Editing a nanobody against a MerR-type helix-turn-helix protein

The target is an HTH merR-type domain-containing protein from Bacillales: MKIGQFIKEVETTKDTVRHYEALHLLQPAWENTHRIYGQKEVEDFFVIKEMQSFGLSLTDIQALFHLKRQNGCGNPTLIEGVMTKLEDMREKIEEEEKQIQRKKHQLTETMQAIHLLAGDKNANL

The starting binder is a nanobody: DVQLQASGGGSVQAGGSLRLSCVASQNISFLSIVGWYRQVPGSQRERVALIWREIILYAGSVEGRFTISRDNAKNSIYLQMNNLKPEDSAVYYCRARNLLDYWGQGTQVTVSS

The two are predicted to dock like this:
């Protein structure tokens, strides 16, 4: 597909797509004088967006794509930095999950207390 | 290491329905892209359906007939296939991906006229 269809399909902008191409994160094939975007480009676009949602920079994501494309041959210092960022994000998410579970427990206890009060059949209902 | 187990294939008459299931051996909530692909002998694998977050993409040939879903709590991916046609006959593969790429072993779907 051409860039116009690609932008619509993955719900992005032309500037975003061109920026990813300039960084070699997307590498569409050429057909005559224009770029052709296939399923590989759709999948790679979504991987880029997911990695960004984990707090990785585009430079970090370039290091990861380079590692994958070179069958595990990458810059060890850059990859270690990426892994540290991901571990930090995982720890933050785990702490947020604990807070959510504490709130769920408190809510469940509150609902049980209300149910018991409403189950008093004498006058309240 | 994630292992994907696909099931639910079989033989059905045209206009029939099948539901494919794919169960992961581990939690798949970290995987960015989940989907179903199909292959007929002598052809390349083609995308049937793909999920990324709230975005769902279908191949034009299956849109309106097939429904993809995921259940992260059960580590499962599903494909509900309705109004099946003979051209839907293929081996169906589930896939889960981030930087690492995992494929199921496939399940045969055969649609007779």
């Amino acid at each position: 597909m051409k860039i116009g269809q690609f932008i619509k399909e993955v719900e992005t902008t032309k500037d975003t797509v061109r920026h990813y191409e300039a960084l070699h994160l997307l590498q569409p094939a050429w057909e005559n004088t224009h770029r052709i975007y296939g399923q590989k480009e759709v999948e790679d676009f979504f991987v880029i967006k997911e990695m960004q949602s984990f707090g990785l920079s585009l430079t970090d994501i370039q290091a990861l794509f380079h590692l994958k494309r070179q069958n595990g041959c990458g810059n060890p210092t850059l990859i270690e930095g990426v892994m540290t960022k991901l571990e930090d994000m995982r720890e933050k998410i785990e702490e947020e999950e604990k807070q959510i579970q504490r709130k769920k427990h408190q809510l469940t206890e509150t609902m049980q207390a209300i149910h018991l009060l409403a189950g008093d059949k004498n006058a309240n209902l | 290491d994630v292992q994907l187990q696909a099931s639910g294939g079989g033989s059905v008459q045209a206009g029939g329905s099948l539901r494919l299931s794919c169960v992961a051996s581990q939690n798949i909530s970290f995987l960015s892209i989940v989907g179903w692909y199909r292959q007929v002998p002598g052809s390349q694998r083609e995308r049937v359906a793909l999920i990324w977050r709230e975005i769902i993409l279908y191949a034009g040939s299956v849109e309106g007939r097939f429904t993809i879903s995921r259940d992260n709590a059960k580590n499962s991916i599903y494909l509900q296939m309705n109004n099946l046609k003979p051209e839907d006959s293929a081996v169906y593969y589930c896939r889960a991906r981030n930087l690492l790429d995992y494929w199921g072993q496939g399940t045969q779907v055969t649609v007779s006229s």

The site is mostly helical. The target's Phe46 is surrounded by the binder's Ile33, Leu50, Trp52 and Leu57, while the target's Glu9, Glu43, Asp44 and Glu50 pair with binder arginines. All structures and binding outcomes here are computed predictions, and none has been measured. Each step edits the best design so far, called the parent.

What does Asn98Ile do in CDR3?

Result: Predicted binding is far weaker. Asn98 only grazes the target's Val47 and Met51, yet with isoleucine the nanobody cannot be placed reliably. Such light contacts do not explain the loss.

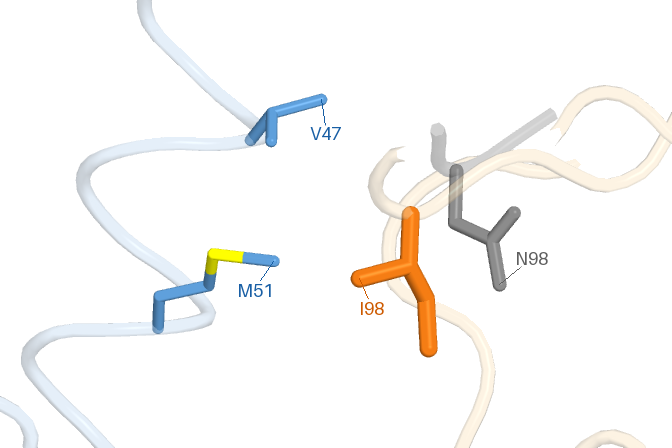
Asn98Ile beside the target's Val47 and Met51, with the old side chain gray, the new one orange and target residues blue. Throughout, dashed lines are the polar contacts of just the one model drawn; some don't hold up in repeat predictions, and the text doesn't count them.

What about Ile33Val/Leu50Arg, in CDR1 and CDR2?

Result: The pair comes out far behind in the prediction. Both original residues rest against the target's Phe46, with Ile33 also meeting its Glu43, and the variant has no dependable pose. Trimming one hydrophobic side chain and charging the other may spoil the cover around the ring, but their effects cannot be separated.

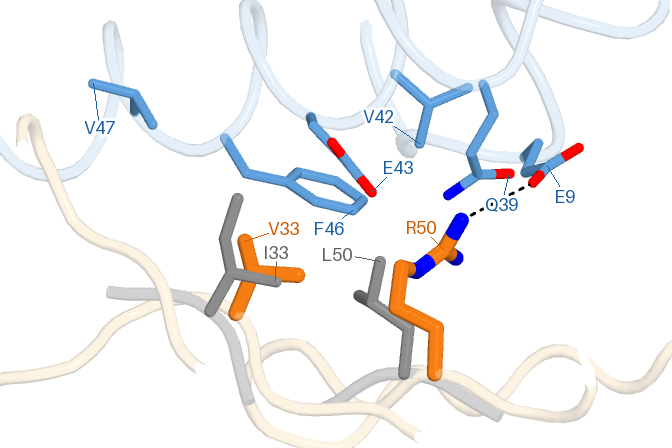
Ile33Val/Leu50Arg with the target's Glu9, Gln39, Glu43 and Phe46.

How does Arg95Asn/Arg97Asn fare in CDR3?

Result: The modelled interaction gets much weaker. In the parent, both arginines form salt bridges to the target's Glu43, and Arg97 also reaches its Asp44. Short, neutral asparagines cannot make such bridges, and no convincing complex emerges. Either edit could be responsible.

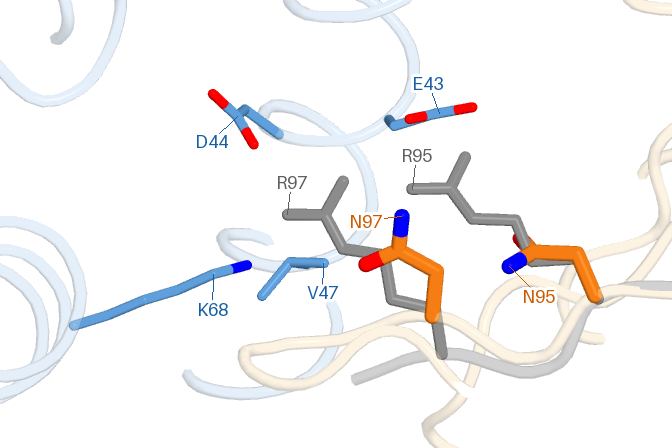
Arg95Asn/Arg97Asn laid onto the parent's pose, with the target's Glu43, Asp44, Val47 and Lys68.

And Arg97Ser on its own?

Result: It is predicted to diminish binding greatly. Arginine bridges to the target's Glu43 and Asp44, though it also lies near the target's positive Lys68. Serine leaves the pose uncertain, so we cannot tell whether charge, bulk or loop shape is what matters.

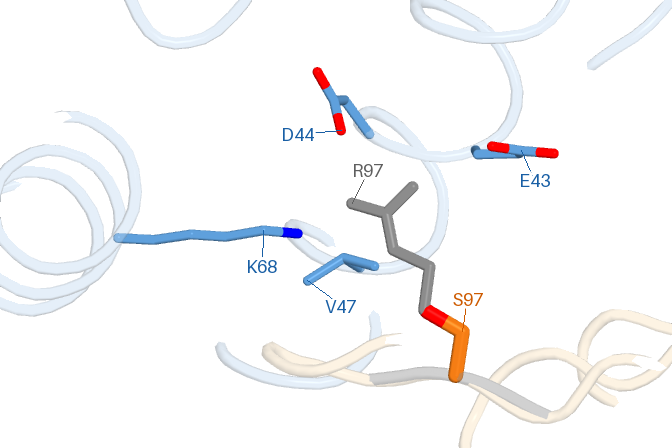
Arg97Ser overlaid on the parent's pose, near the target's Glu43, Asp44, Val47 and Lys68.

What happens with Leu99Trp/Asp101Glu, further along CDR3?

Result: Predicted binding is stronger, and this becomes the parent. Leu99 lies against the target's Leu64 and Phe65, with a backbone hydrogen bond to its Lys68. Tryptophan spreads across all three and adds the target's Val47 and Met51, while the binder's Arg95 settles against the target's Glu43. Residue 101 has no steady contact in either form, so the broad indole covering a hydrophobic patch is the likelier cause, although it is not tested alone.

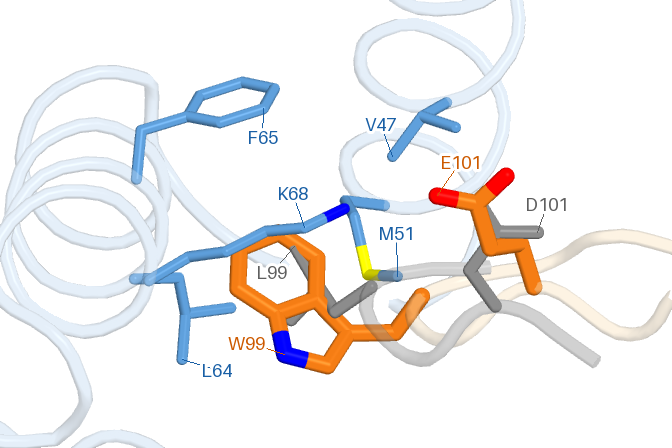
Leu99Trp/Asp101Glu with the target's Val47, Met51, Leu64, Phe65 and Lys68.

What would you expect from Asn98Arg, next door?

Result: This comes out far behind in the prediction. Asparagine brushes the target's Val47, Glu50, Met51 and Phe54, and arginine brushes only Val47. Since isoleucine also fares badly, asparagine may support the loop's shape, though the contacts do not establish that.

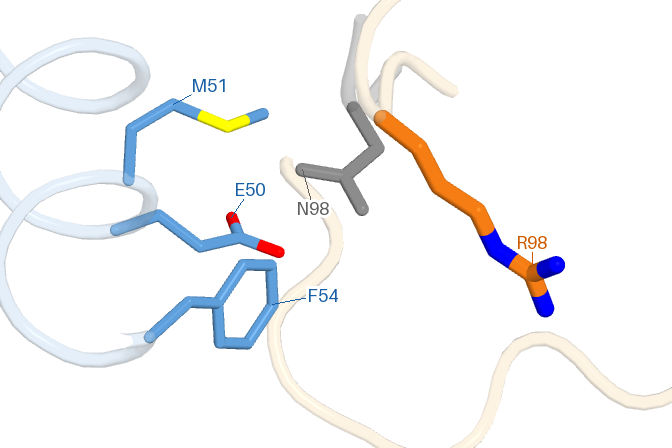
Asn98Arg near the target's Glu50, Met51 and Phe54.

How about Ser32Arg/Ile55Leu, in CDR1 and CDR2?

Result: The modelled interaction gets weaker. Arginine keeps serine's contact with the target's Glu50 and adds a salt bridge to it. Leucine keeps isoleucine's contact with the target's Phe46 but loses its Glu11. Neither edit can be singled out, but a new salt bridge evidently does not guarantee a gain.

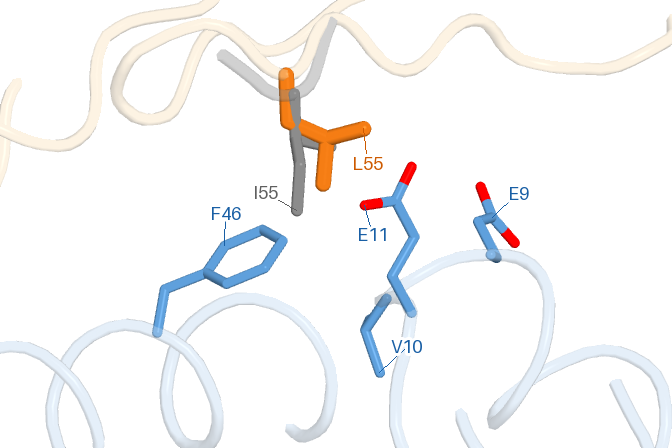
Ile55Leu with the target's Glu9, Val10, Glu11 and Phe46.

What does Ser32Asp do in CDR1?

Result: It is predicted to diminish binding. Aspartate touches the target's Glu50 as serine does, but now two negative charges sit together and probably repel. The binder's Trp99 also loses contact with the target's Met51.

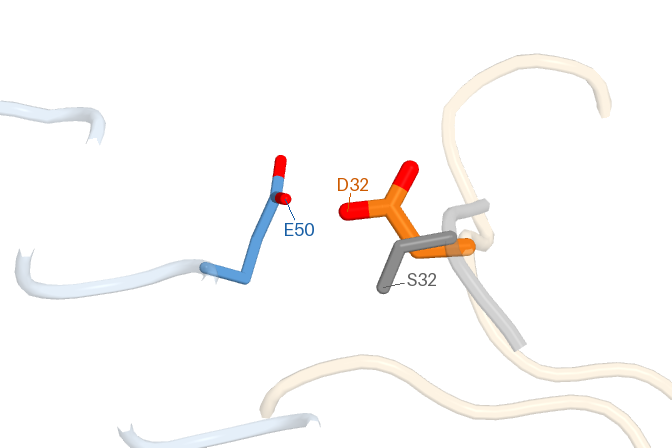
Ser32Asp beside the target's Glu50.

Where does Arg97Leu take us in CDR3?

Result: Predicted binding is much weaker. Arginine lies along the target's Glu43 and Val47 and bridges to its Glu43 and Asp44, whereas leucine yields no trustworthy pose. A wholly nonpolar side chain may be poorly suited to these charged surroundings.

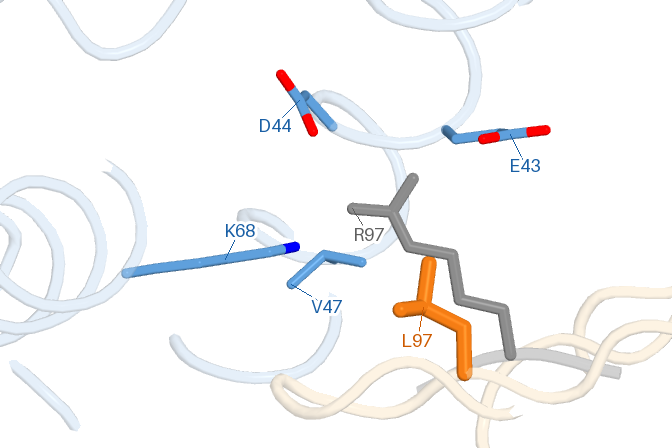
Arg97Leu with the target's Glu43, Asp44, Val47 and Lys68.

What follows from Leu50Ser in CDR2?

Result: The modelled interaction gets far weaker. Leucine presses on the target's Phe46, and with serine the binder finds no reliable position. A small polar group probably cannot replace that hydrophobic contact.

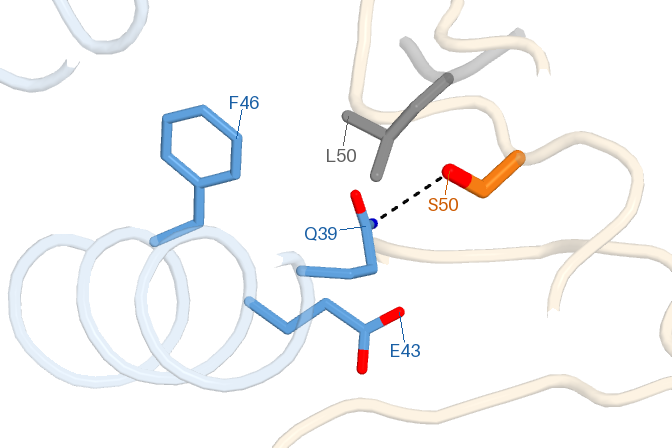
Leu50Ser with the target's Gln39, Glu43 and Phe46.

And Ile55Lys, in the same loop?

Result: It comes out ahead in the prediction and is carried forward. Isoleucine simply rests against the target's Glu11 and Phe46. Lysine keeps the ring contact and forms a salt bridge with that glutamate, so a hydrocarbon stem with a positive tip seems to suit both neighbours. Elsewhere, the binder's Ser32 and Trp52 gain hydrogen bonds to the target's Glu50, and Trp99 reaches the target's Val82.

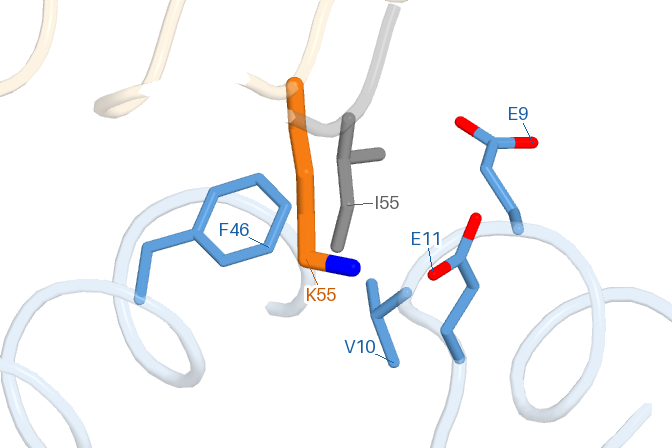
Ile55Lys with the target's Glu9, Val10, Glu11 and Phe46.

How does Ser32Gln fare in CDR1?

Result: Predicted binding is about the same, and the parent stays. Serine's hydrogen bond to the target's Glu50 gives way to simple packing, and the binder's Lys55 slips off the target's Phe46. There appears to be room for a longer neutral side chain.

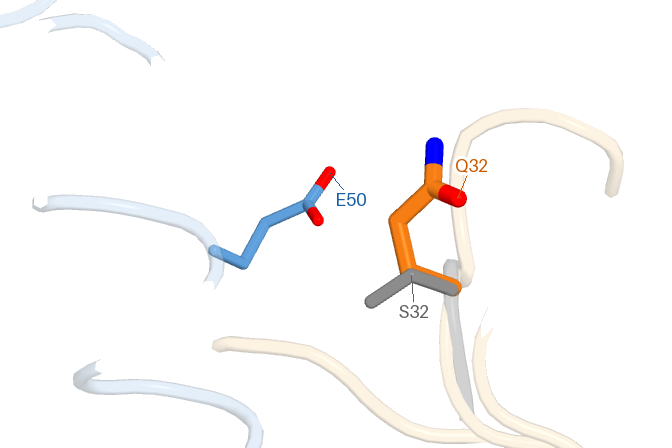
Ser32Gln beside the target's Glu50.

What about exchanging aromatics in CDR2, with Trp52Tyr?

Result: The prediction is roughly level, so tryptophan remains. It touches the target's Phe46, Lys49 and Glu50 and hydrogen-bonds to the last. Tyrosine retains only Phe46, while the binder's Trp99 picks up contact with the target's Lys68. Contact between the aromatic rings may be what counts most at position 52.

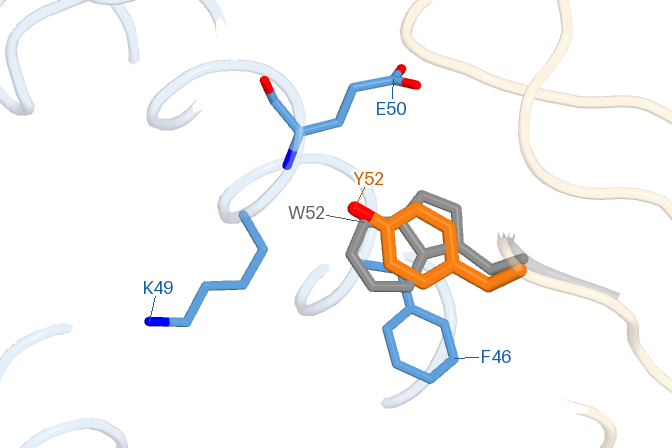
Trp52Tyr with the target's Phe46, Lys49 and Glu50.

What does Ile33Asn do in CDR1?

Result: It is predicted to diminish binding sharply. Isoleucine sits against the target's Glu43 and Phe46, which asparagine scarcely reaches, and the binder's Trp52 loses its hydrogen bond. The binder's Arg47 and Leu50 gain contacts with the target's Gln39 and Glu43 respectively, but apparently these cannot make up for the lost hydrophobic packing.

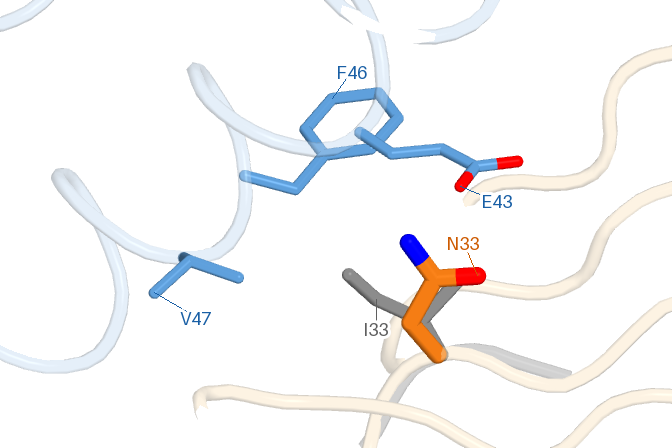
Ile33Asn with the target's Glu43, Phe46 and Val47.

What would you expect from Arg97Thr in CDR3?

Result: It is predicted to boost binding, and joins the parent. Threonine gives up the salt bridges to the target's Glu43 and Asp44 and only skims Glu43, but it also removes a positive charge near the target's Lys68. The binder's Trp99 gains packing against the target's Lys68 and Leu78, plus a backbone-to-backbone hydrogen bond with its Gly74. Against this, the binder loses Trp52's hydrogen bond, Lys55's ring contact and a salt bridge that the parent's Glu101 makes to the target's Lys68.

Charge relief cannot be the whole story, because serine and leucine remove the same charge. Perhaps threonine's small, polar, beta-branched side chain lets the loop settle in a way that theirs do not.

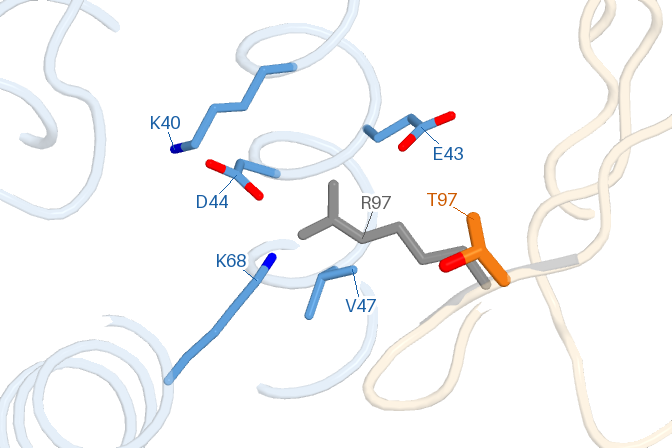
Arg97Thr with the target's Lys40, Glu43, Asp44, Val47 and Lys68.

And Arg95Tyr, two residues earlier?

Result: Predicted binding is far weaker. Tyrosine still leans on the target's Glu43 but cannot form arginine's salt bridge, which probably anchors this region. The binder's Ile33 and Leu50 also lose contacts, and Trp99's backbone bond shifts from the target's Gly74 to its Lys68. A salt bridge gained between the binder's Arg53 and the target's Glu50 does not compensate.

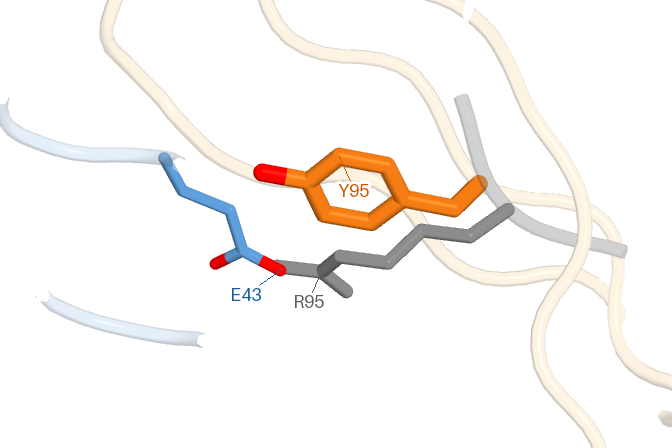
Arg95Tyr beside the target's Glu43.

What happens with Glu101Asp, which restores the starting residue at this CDR3 position?

Result: The modelled interaction is essentially unchanged, and glutamate stays. Either acid touches the target's Cys73, with small packing shifts elsewhere. This supports the inference that tryptophan supplies the gain in the earlier paired edit.

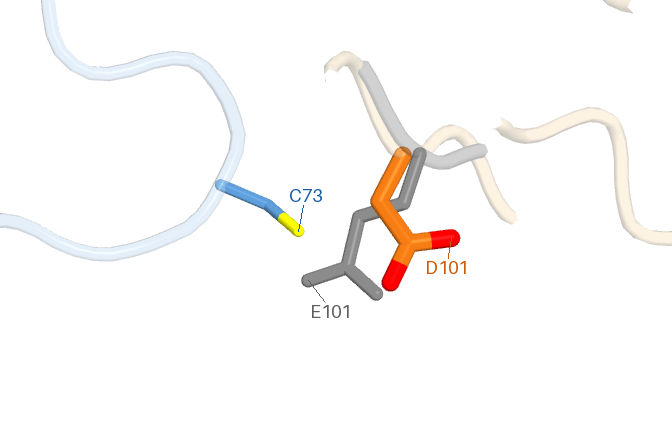
Glu101Asp beside the target's Cys73.

The best design carries Ile55Lys/Arg97Thr/Leu99Trp/Asp101Glu. It comes out far ahead of the start in the prediction, with a confidently modelled interface.

Its sequence is: DVQLQASGGGSVQAGGSLRLSCVASQNISFLSIVGWYRQVPGSQRERVALIWREKILYAGSVEGRFTISRDNAKNSIYLQMNNLKPEDSAVYYCRATNWLEYWGQGTQVTVSS

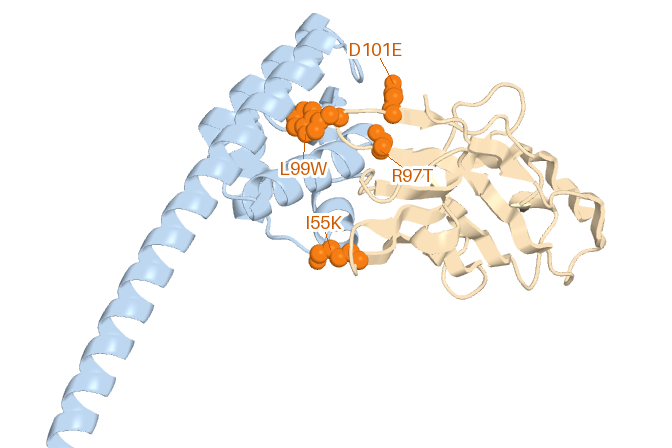
The final complex, with the target pale blue, the binder pale orange and side chains that differ from the start as orange spheres.

So what does this target want? The predictions favor hydrophobic cover around its Phe46, supplied by the binder's Ile33, Leu50, Leu57 and an aromatic residue at 52. They also favor a large aromatic at binder position 99, spanning the target patch that includes Val47, Met51, Leu64, Phe65, Leu78 and Val82. Positive charges belong where they meet particular acids: the binder's Arg95 with the target's Glu43, and Lys55 with its Glu11. The binder's Arg47 likewise pairs with the target's Glu9, though no step tests it.

Elsewhere on the binder, the predictions favor threonine at 97, asparagine at 98 and a neutral polar residue at 32, and accept either acid at 101. They argue against polar replacements at 33 or 50, an acid facing the target's Glu50, and judging an edit by its salt bridges alone.